The target is a tyrosine specific protein phosphatases domain-containing protein from the Bacteroidota/Chlorobiota group: MEEKITDNNGNGFDSLYGTRNMRTILYGIAYRGGANNFYHKFNKRENQNPLPSDGLENLCKEGFSGAVYLYAKNFASSAKEVTVGNNKLEYRQISGNNSEEMKQIIEMVYEVITQRRKGPIYFHCWNGWHQSGYVAAAILKQFCGYSDEQALDYWVRNTDGASRGYEQLKKRIVEFKPFSEYEISKVLQPVICPCSKEK

The starting binder is a nanobody (VHH): QVQLQESGGGLVEAGGSLRLSCLGSGLISSVVGFGWFRQAPGKEREFVASILRSSGYTNYADSVKGRFTISRDNAKNTVYLQMSSLKPEDTAVYYCAGIRPVDDDVWGQGTQVTVSS

Structure prediction before any mutation:
């Protein structure tokens, strides 16, 4: 299980409140998690909520260049860009549930890796477990050489125990095939990939 | 083209400290980051520490976390590896790398670090 930057209640790194269950995918490049968990604490949750404007501003202040909402509901009324000082953050909606959308997600990550985009990206669903875990697993297969088995195990370990079911999502994880046009240096892999840790 | 030159290696007693330097010249903007790698006799080269050029994000191998610190002085085009609490297991040739996103990573010639017990 990857270490959380913010817990299920959004506690942790103070300037990242508005996120929940935030974890690193690729160090300094890509992060995954959920949205504003205050309403979850009071059991007034709506599974389809985008990040609130202050959550986007907090990510922007921390140097994030992008956030991606992995569902669709309620996104139309969300800010699509925020600026804090000299930092800009783009907020997009991309589910990743087909090859074309996943290619867009992978390209965004590749843009950070190649420095065409300045700052990391936060990929988020509601809780930060299932959809963001699927996107994260695909990113790890793409850039860190994860096998189908490693990617599925990664997904299972990072759902806070809520891994039963989701057969279509698990199938998408296994069936994802890396895009050859977004290969990176093998020397870079231990720099950004969690699989580079020793013992 | 980027060129890297390591310095600062040597013999040090266990528990001691040493600072490695990596002087870069040429087109530094061609790399996404800098790293330190090491290779002990008969072993594969292993990752030690890295710093991304644009964000300044650092990463460390678990075996050196808390003991080693990577840093960068942009004015001098130099990357440093501050090593403390050195152990005999840290004995290796240390290489500085200029990391490119796809291929053609740049390597220095290496500097020997020997930690005596």
């Amino acid at each position: 299980m990857e270490e959380k930057i913010t817990d299920n209640n959004g506690n942790g790194f103070d300037s990242l409140y508005g996120t929940r269950n935030m974890r690193t995918i690729l160090y300094g490049i890509a992060y995954r998690g959920g949205a504003n968990n205050f309403y979850h604490k009071f059991n007034k949750r709506e599974n389809q909520n985008p990040l609130p404007s202050d959550g986007l501003e907090n990510l922007c202040k921390e140097g994030f260049s992008g956030a991606v909402y992995l569902y669709a509901k309620n996104f139309a009324s969300s800010a699509k860009e925020v600026t804090v000082g000299n930092n800009k953050l783009e907020y997009r909606q991309i589910s990743g549930n087909n090859s074309e959308e996943m290619k867009q997600i992978i390209e965004m990550v590749y843009e950070v890796i190649t420095q065409r985009r300045k700052g990391p990206i936060y990929f988020h669903c509601w809780n930060g477990w299932h959809q963001s875990g699927y996107v994260a697993a695909a990113i790890l297969k793409q850039f860190c050489g994860y096998s189908d088995e490693q990617a599925l195990d990664y997904w299972v370990r990072n759902t806070d125990g809520a891994s039963r079911g989701y057969e279509q999502l698990k199938k998408r994880i296994v069936e994802f095939k890396p895009f050859s046009e977004y290969e990176i240096s093998k020397v870079l892999q231990p720099v950004i990939c969690p699989c580079s840790k020793e013992k | 083209q980027v060129q890297l030159q390591e310095s600062g290696g040597g013999l040090v007693e266990a528990g001691g400290s040493l600072r490695l330097s990596c002087l870069g010249s040429g087109l530094i903007s061609s790399v996404v980051g800098f790293g330190w790698f090491r290779q002990a006799p008969g072993k594969e080269r292993e990752f030690v520490a890295s710093i991304l050029r644009s964000s300044g994000y650092t990463n460390y191998a678990d075996s050196v976390k808390g003991r080693f610190t990577i840093s960068r002085d942009n004015a001098k085009n130099t990357v440093y590896l501050q090593m403390s609490s050195l152990k005999p297991e840290d004995t290796a040739v240390y290489y500085c790398a200029g990391i490119r996103p796809v291929d053609d990573d740049v390597w220095g010639q290496g500097t020997q670090v020997t930690v005596s017990s």

The target's site combines helical residues (Y110, I113, T114, V187, L188, P190, V191), loop residues (Y27, G28, Q115, E183, I184, S185) and strand residues (I29, Y31). The nanobody meets it with all three CDR loops and framework residues F37, F47 and W107, numbered sequentially along the chain. All structures and binding changes here come from computation, with nothing measured at the bench. Each mutant is built on the running best and compared with it.

Q: What does I99F do in the binder's CDR3?

A: It is predicted to be severely damaging. I99 rests against the target's V187 and L188, and with phenylalanine the model finds no reliable complex. Both side chains are hydrophobic, so the rigid ring's size or shape is the likely problem.

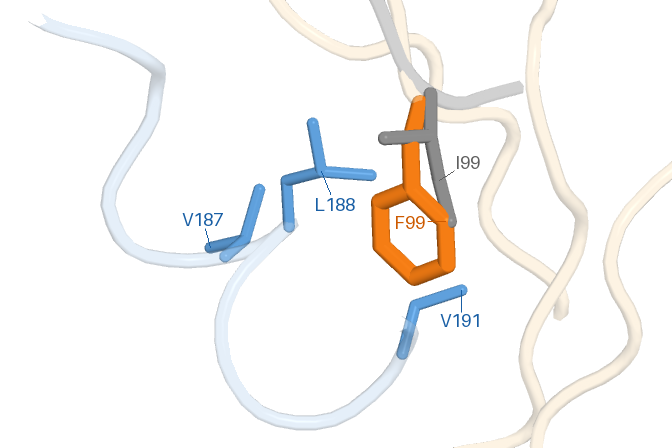
I99F is shown near target V187, L188 and V191, with the old side chain gray, the new one orange and target residues blue. Dashes in these pictures mark polar contacts in a single prediction; the discussion ignores those that don't recur across predictions.

Q: How does V32L/S50Q, spanning CDR1 and CDR2, fare?

A: The modelled interaction gets much weaker. Binder V32 lies against target Q115, and binder S50 against target V191. Both replacements are longer and may crowd the interface, but the mutant has no dependable placement to show which matters.

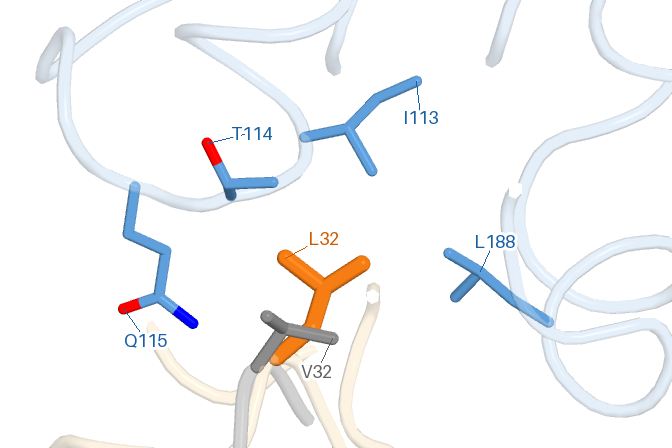
V32L is shown with target I113, T114, Q115 and L188.

Q: What about V32I/N59S/I99L, one edit in each CDR?

A: This mutant is predicted to impair binding, and its position on the target is uncertain. Binder N59 touches target Y27 and hydrogen-bonds to the backbone of target V191, which a shorter serine may not reach. The other edits reshape hydrophobic side chains facing the target, so blame cannot be assigned.

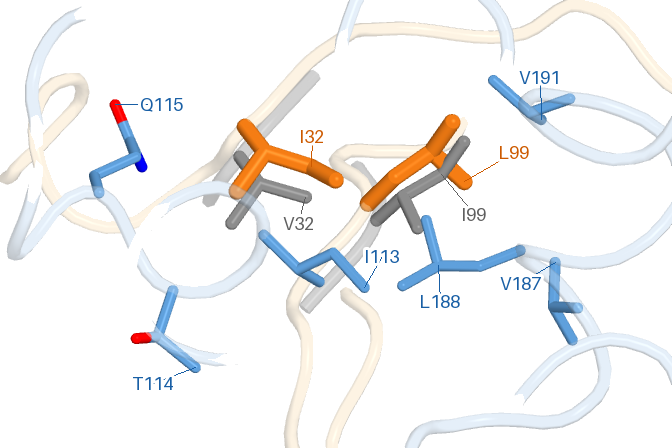
I99L and V32I are shown with target I113, T114, Q115, V187, L188 and V191.

Q: What follows from L52D/Y57N in CDR2?

A: The pair is expected to reduce affinity sharply, and no convincing complex emerges. Binder L52 covers target V191, while binder Y57 leans on target Y27. Small polar replacements plausibly give up that nonpolar packing.

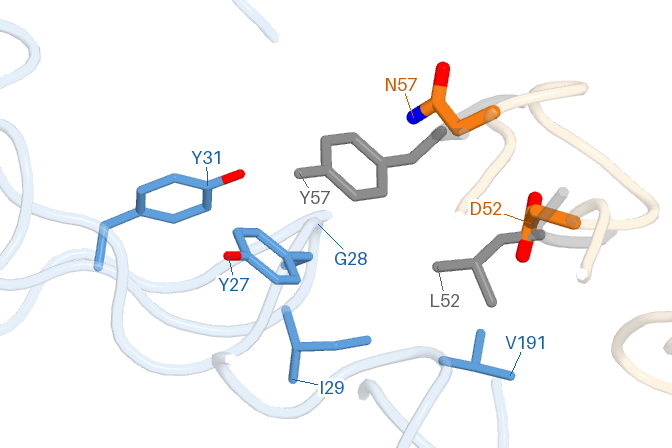
Y57N and L52D are shown with target Y27, G28, I29, Y31 and V191.

Q: How does S50R/N59S/P101L compare, with edits in CDR2 and CDR3?

A: It is far less likely to bind, by the model. Binder P101 sits against target I113 and T114 and shares a backbone hydrogen bond with target S185. Leucine adds bulk there, arginine brings a long charged chain toward target V191, and the amide at 59 goes. With no trustworthy structure, any could be responsible.

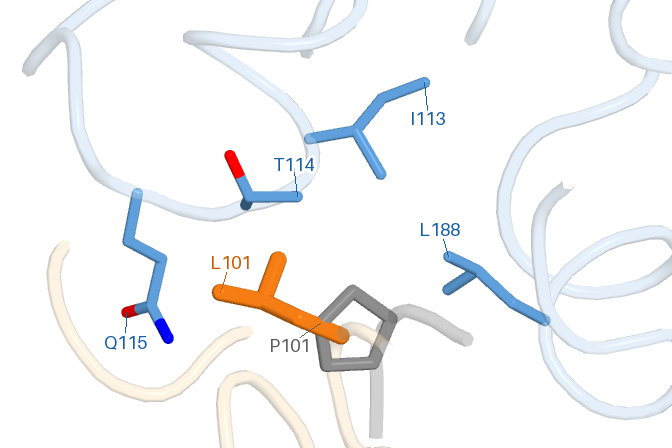
P101L, laid onto the earlier design's pose, is shown with target I113, T114, Q115 and L188.

Q: What does P101R do alone?

A: It is predicted to impair binding greatly, leaving the nanobody without a settled position. A long, charged side chain probably suits the surface of target I113 and T114 poorly.

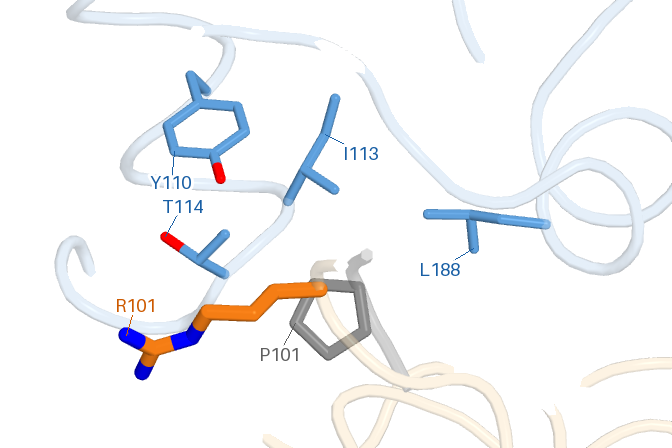
P101R is shown with target Y110, I113, T114 and L188.

Q: And P101V/D105S, both in CDR3?

A: The modelled interaction gets much stronger, and this becomes the running best. V101 keeps proline's contacts and also reaches target Y110, I184 and L188, suggesting that a compact branched side chain fills this spot well. S105 still touches target V187 but loses aspartate's hydrogen bond to target S185. Binder R100 now bonds to S185 through its backbone, while binder V102 stops doing so. The two edits share the credit, since neither is tried alone.

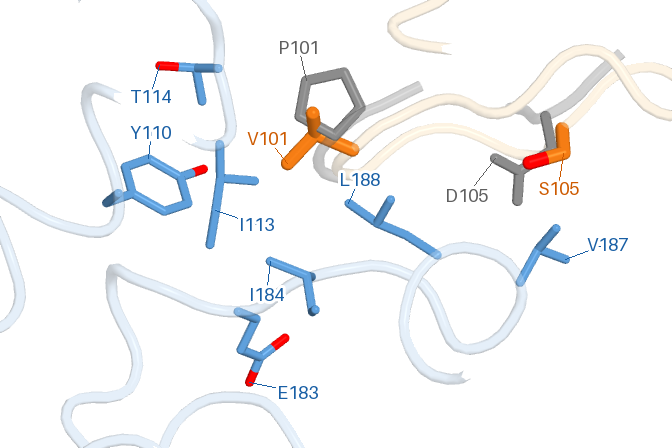
P101V and D105S are shown with target Y110, I113, T114, E183, I184, V187 and L188.

Q: What happens with N59L in CDR2?

A: The edit is expected to reduce affinity. In the running best, N59 hydrogen-bonds to the backbone of target P190 and V191. Leucine touches target Y27 and V191, but its side chain cannot form those bonds, which probably explains the loss.

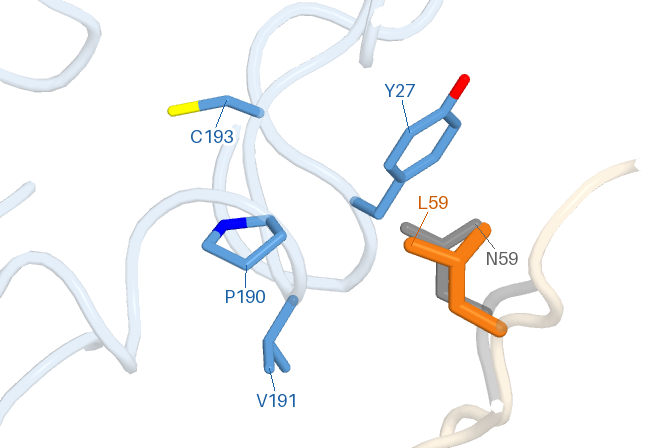
N59L is shown with target Y27, P190, V191 and C193.

Q: Where does L52I/R100L/V101Y, in CDR2 and CDR3, lead?

A: It is predicted to be highly damaging, and the model cannot place it reliably. Binder L52 only grazes the target, and R100 bonds through its backbone. That makes a bulky tyrosine in valine's well-packed spot the main suspect, though an unproven one.

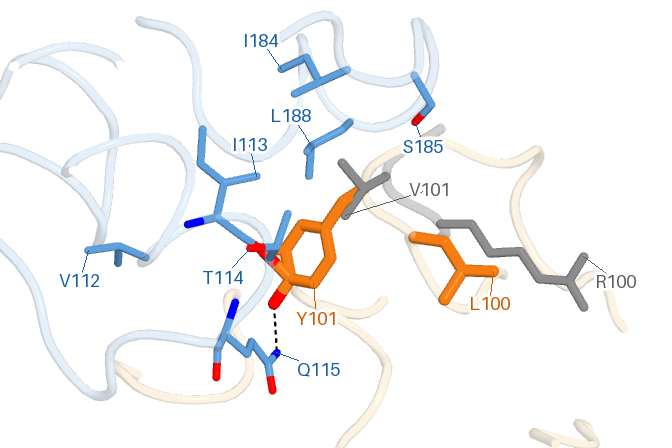
V101Y and R100L are shown with target V112, I113, T114, Q115, I184, S185 and L188.

Q: What is the effect of R53T in CDR2?

A: It is predicted to improve binding and joins the running best. The arginine by now only brushes target Q115, whereas threonine hydrogen-bonds to it. Binder S54 gains a backbone bond to Q115, and binder V32 reaches target L188. The shorter polar side chain seems to let these loops settle closer.

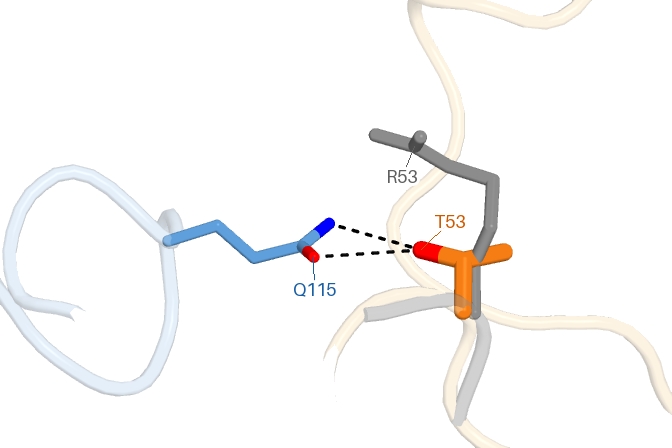
R53T is shown with target Q115.

Q: How does S105L fare in CDR3?

A: By the model, this mutant is much less likely to bind, and it has no well-defined arrangement on the target. Serine touches target V187, as aspartate did. Leucine might seem a natural partner for valine, but this position appears to prefer something small or polar.

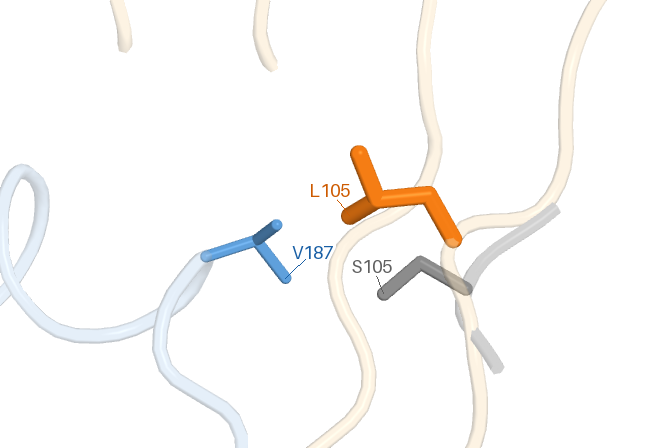
S105L is shown with target V187.

Q: What comes of Y57N/R100Q/V101I, in CDR2 and CDR3?

A: The modelled interaction gets far weaker. N57 merely skims target Y27 and G28, where the ring packed. I101 keeps target I113 and T114 but loses Y110, I184 and L188, while Q100 retains the backbone bond to target S185. Binder S54 leaves target Q115, and binder N59 shifts its bond from target V191 to C193. The lost packing may outweigh new contacts from binder L52 and I99 to V191.

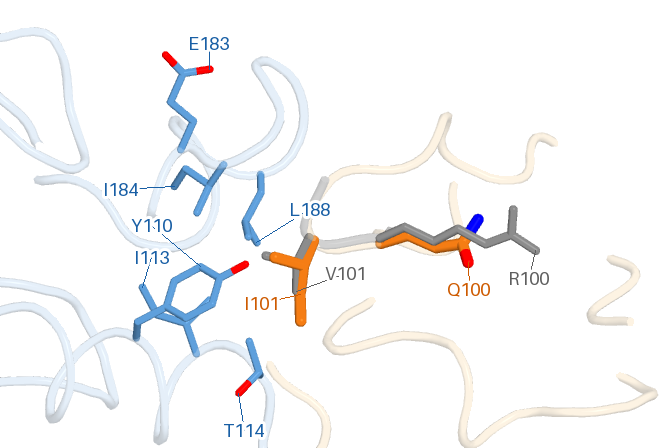
V101I and R100Q are shown with target Y110, I113, T114, E183, I184 and L188.

Q: What about V32L/S50W/V101L, spread across the CDRs?

A: A steep drop in affinity is expected, and no credible complex forms in the model. Each edit enlarges a binder side chain already touching the target: V32 at Q115 and L188, S50 at V191, and V101 around I113. Crowding is a reasonable guess.

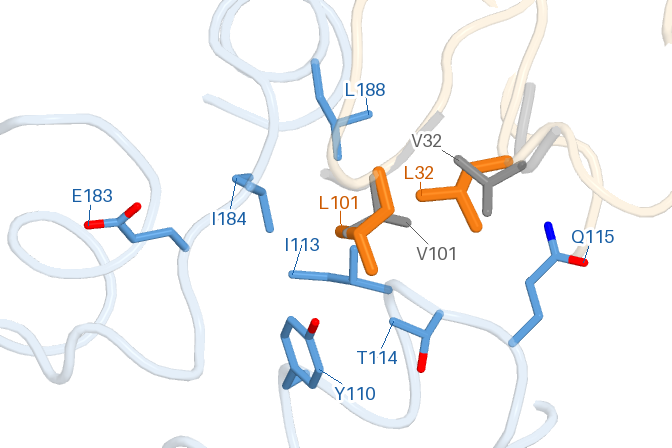
V101L and V32L are shown with target Y110, I113, T114, Q115, E183, I184 and L188.

Q: How does G33A/Y57F/R100K, also spread across the CDRs, compare?

A: It is predicted to be advantageous and becomes the running best. A33 lightly touches target V191, where glycine had no steady contact. F57 keeps the packing on target Y27 and G28, so the hydroxyl seems dispensable, and K100 keeps the backbone bond to target S185. A backbone bond to target Q115 passes from binder S54 to V32. These modest shifts do not single out a cause.

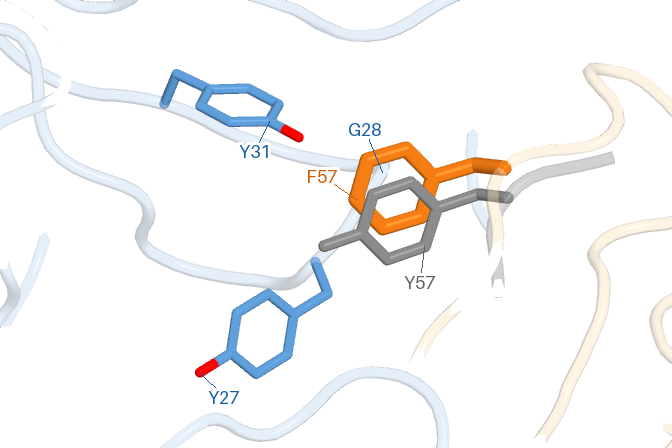
Y57F is shown with target Y27, G28 and Y31.

Q: What does S54R/V102T do in CDR2 and CDR3?

A: It is predicted to be tolerated, with essentially no change, and is not carried forward. R54 adds hydrogen bonds to target Q115 and touches target K118, but binder V32 loses its bond to Q115. T102, like valine, hardly meets the target. The gains and losses may cancel.

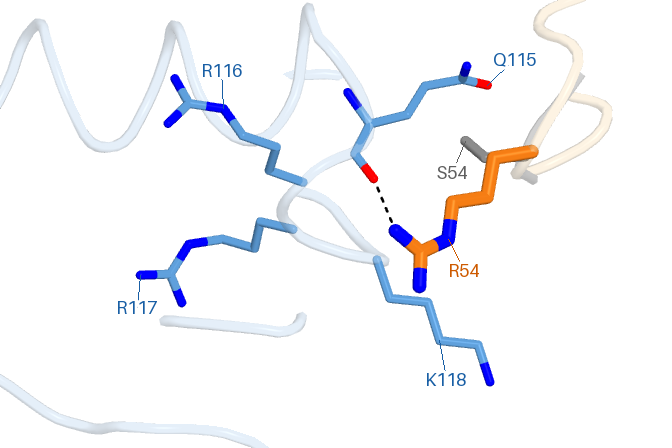
S54R is shown with target Q115, R116, R117 and K118.

The best design overall carries G33A/R53T/Y57F/R100K/P101V/D105S. It has a confidently modelled interface and is predicted to bind far better than the start: QVQLQESGGGLVEAGGSLRLSCLGSGLISSVVAFGWFRQAPGKEREFVASILTSSGFTNYADSVKGRFTISRDNAKNTVYLQMSSLKPEDTAVYYCAGIKVVDDSVWGQGTQVTVSS

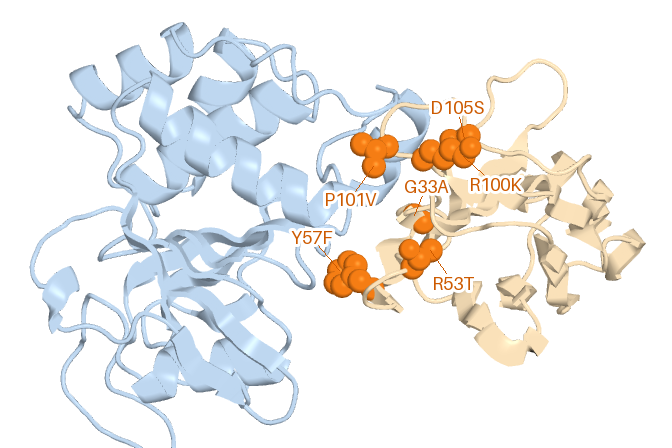
The final complex is shown with the target pale blue, the binder pale orange and side chains that differ from the start as orange spheres.

Against this target, the predictions favor compact hydrophobic side chains in CDR3: valine at binder 101 against target Y110, I113 and T114, and isoleucine at 99 against V187 and L188. The binder's backbone at 100 and 101 holds target S185. Framework F37, F47 and W107 cover target V187, P190 and V191, with a small serine at 105 beside V187.

Elsewhere, the predictions favor threonine at binder 53 to bond with target Q115, asparagine at 59 to bond with the backbone of V191, and, less certainly, an aromatic ring at 57 against Y27 and G28. They argue against phenylalanine at 99, arginine at 101, and leucine at 59 or 105. Larger side chains at 32 and 50, anything bigger than valine at 101, and aspartate at 52 also look best avoided, though that evidence comes mostly from combined edits.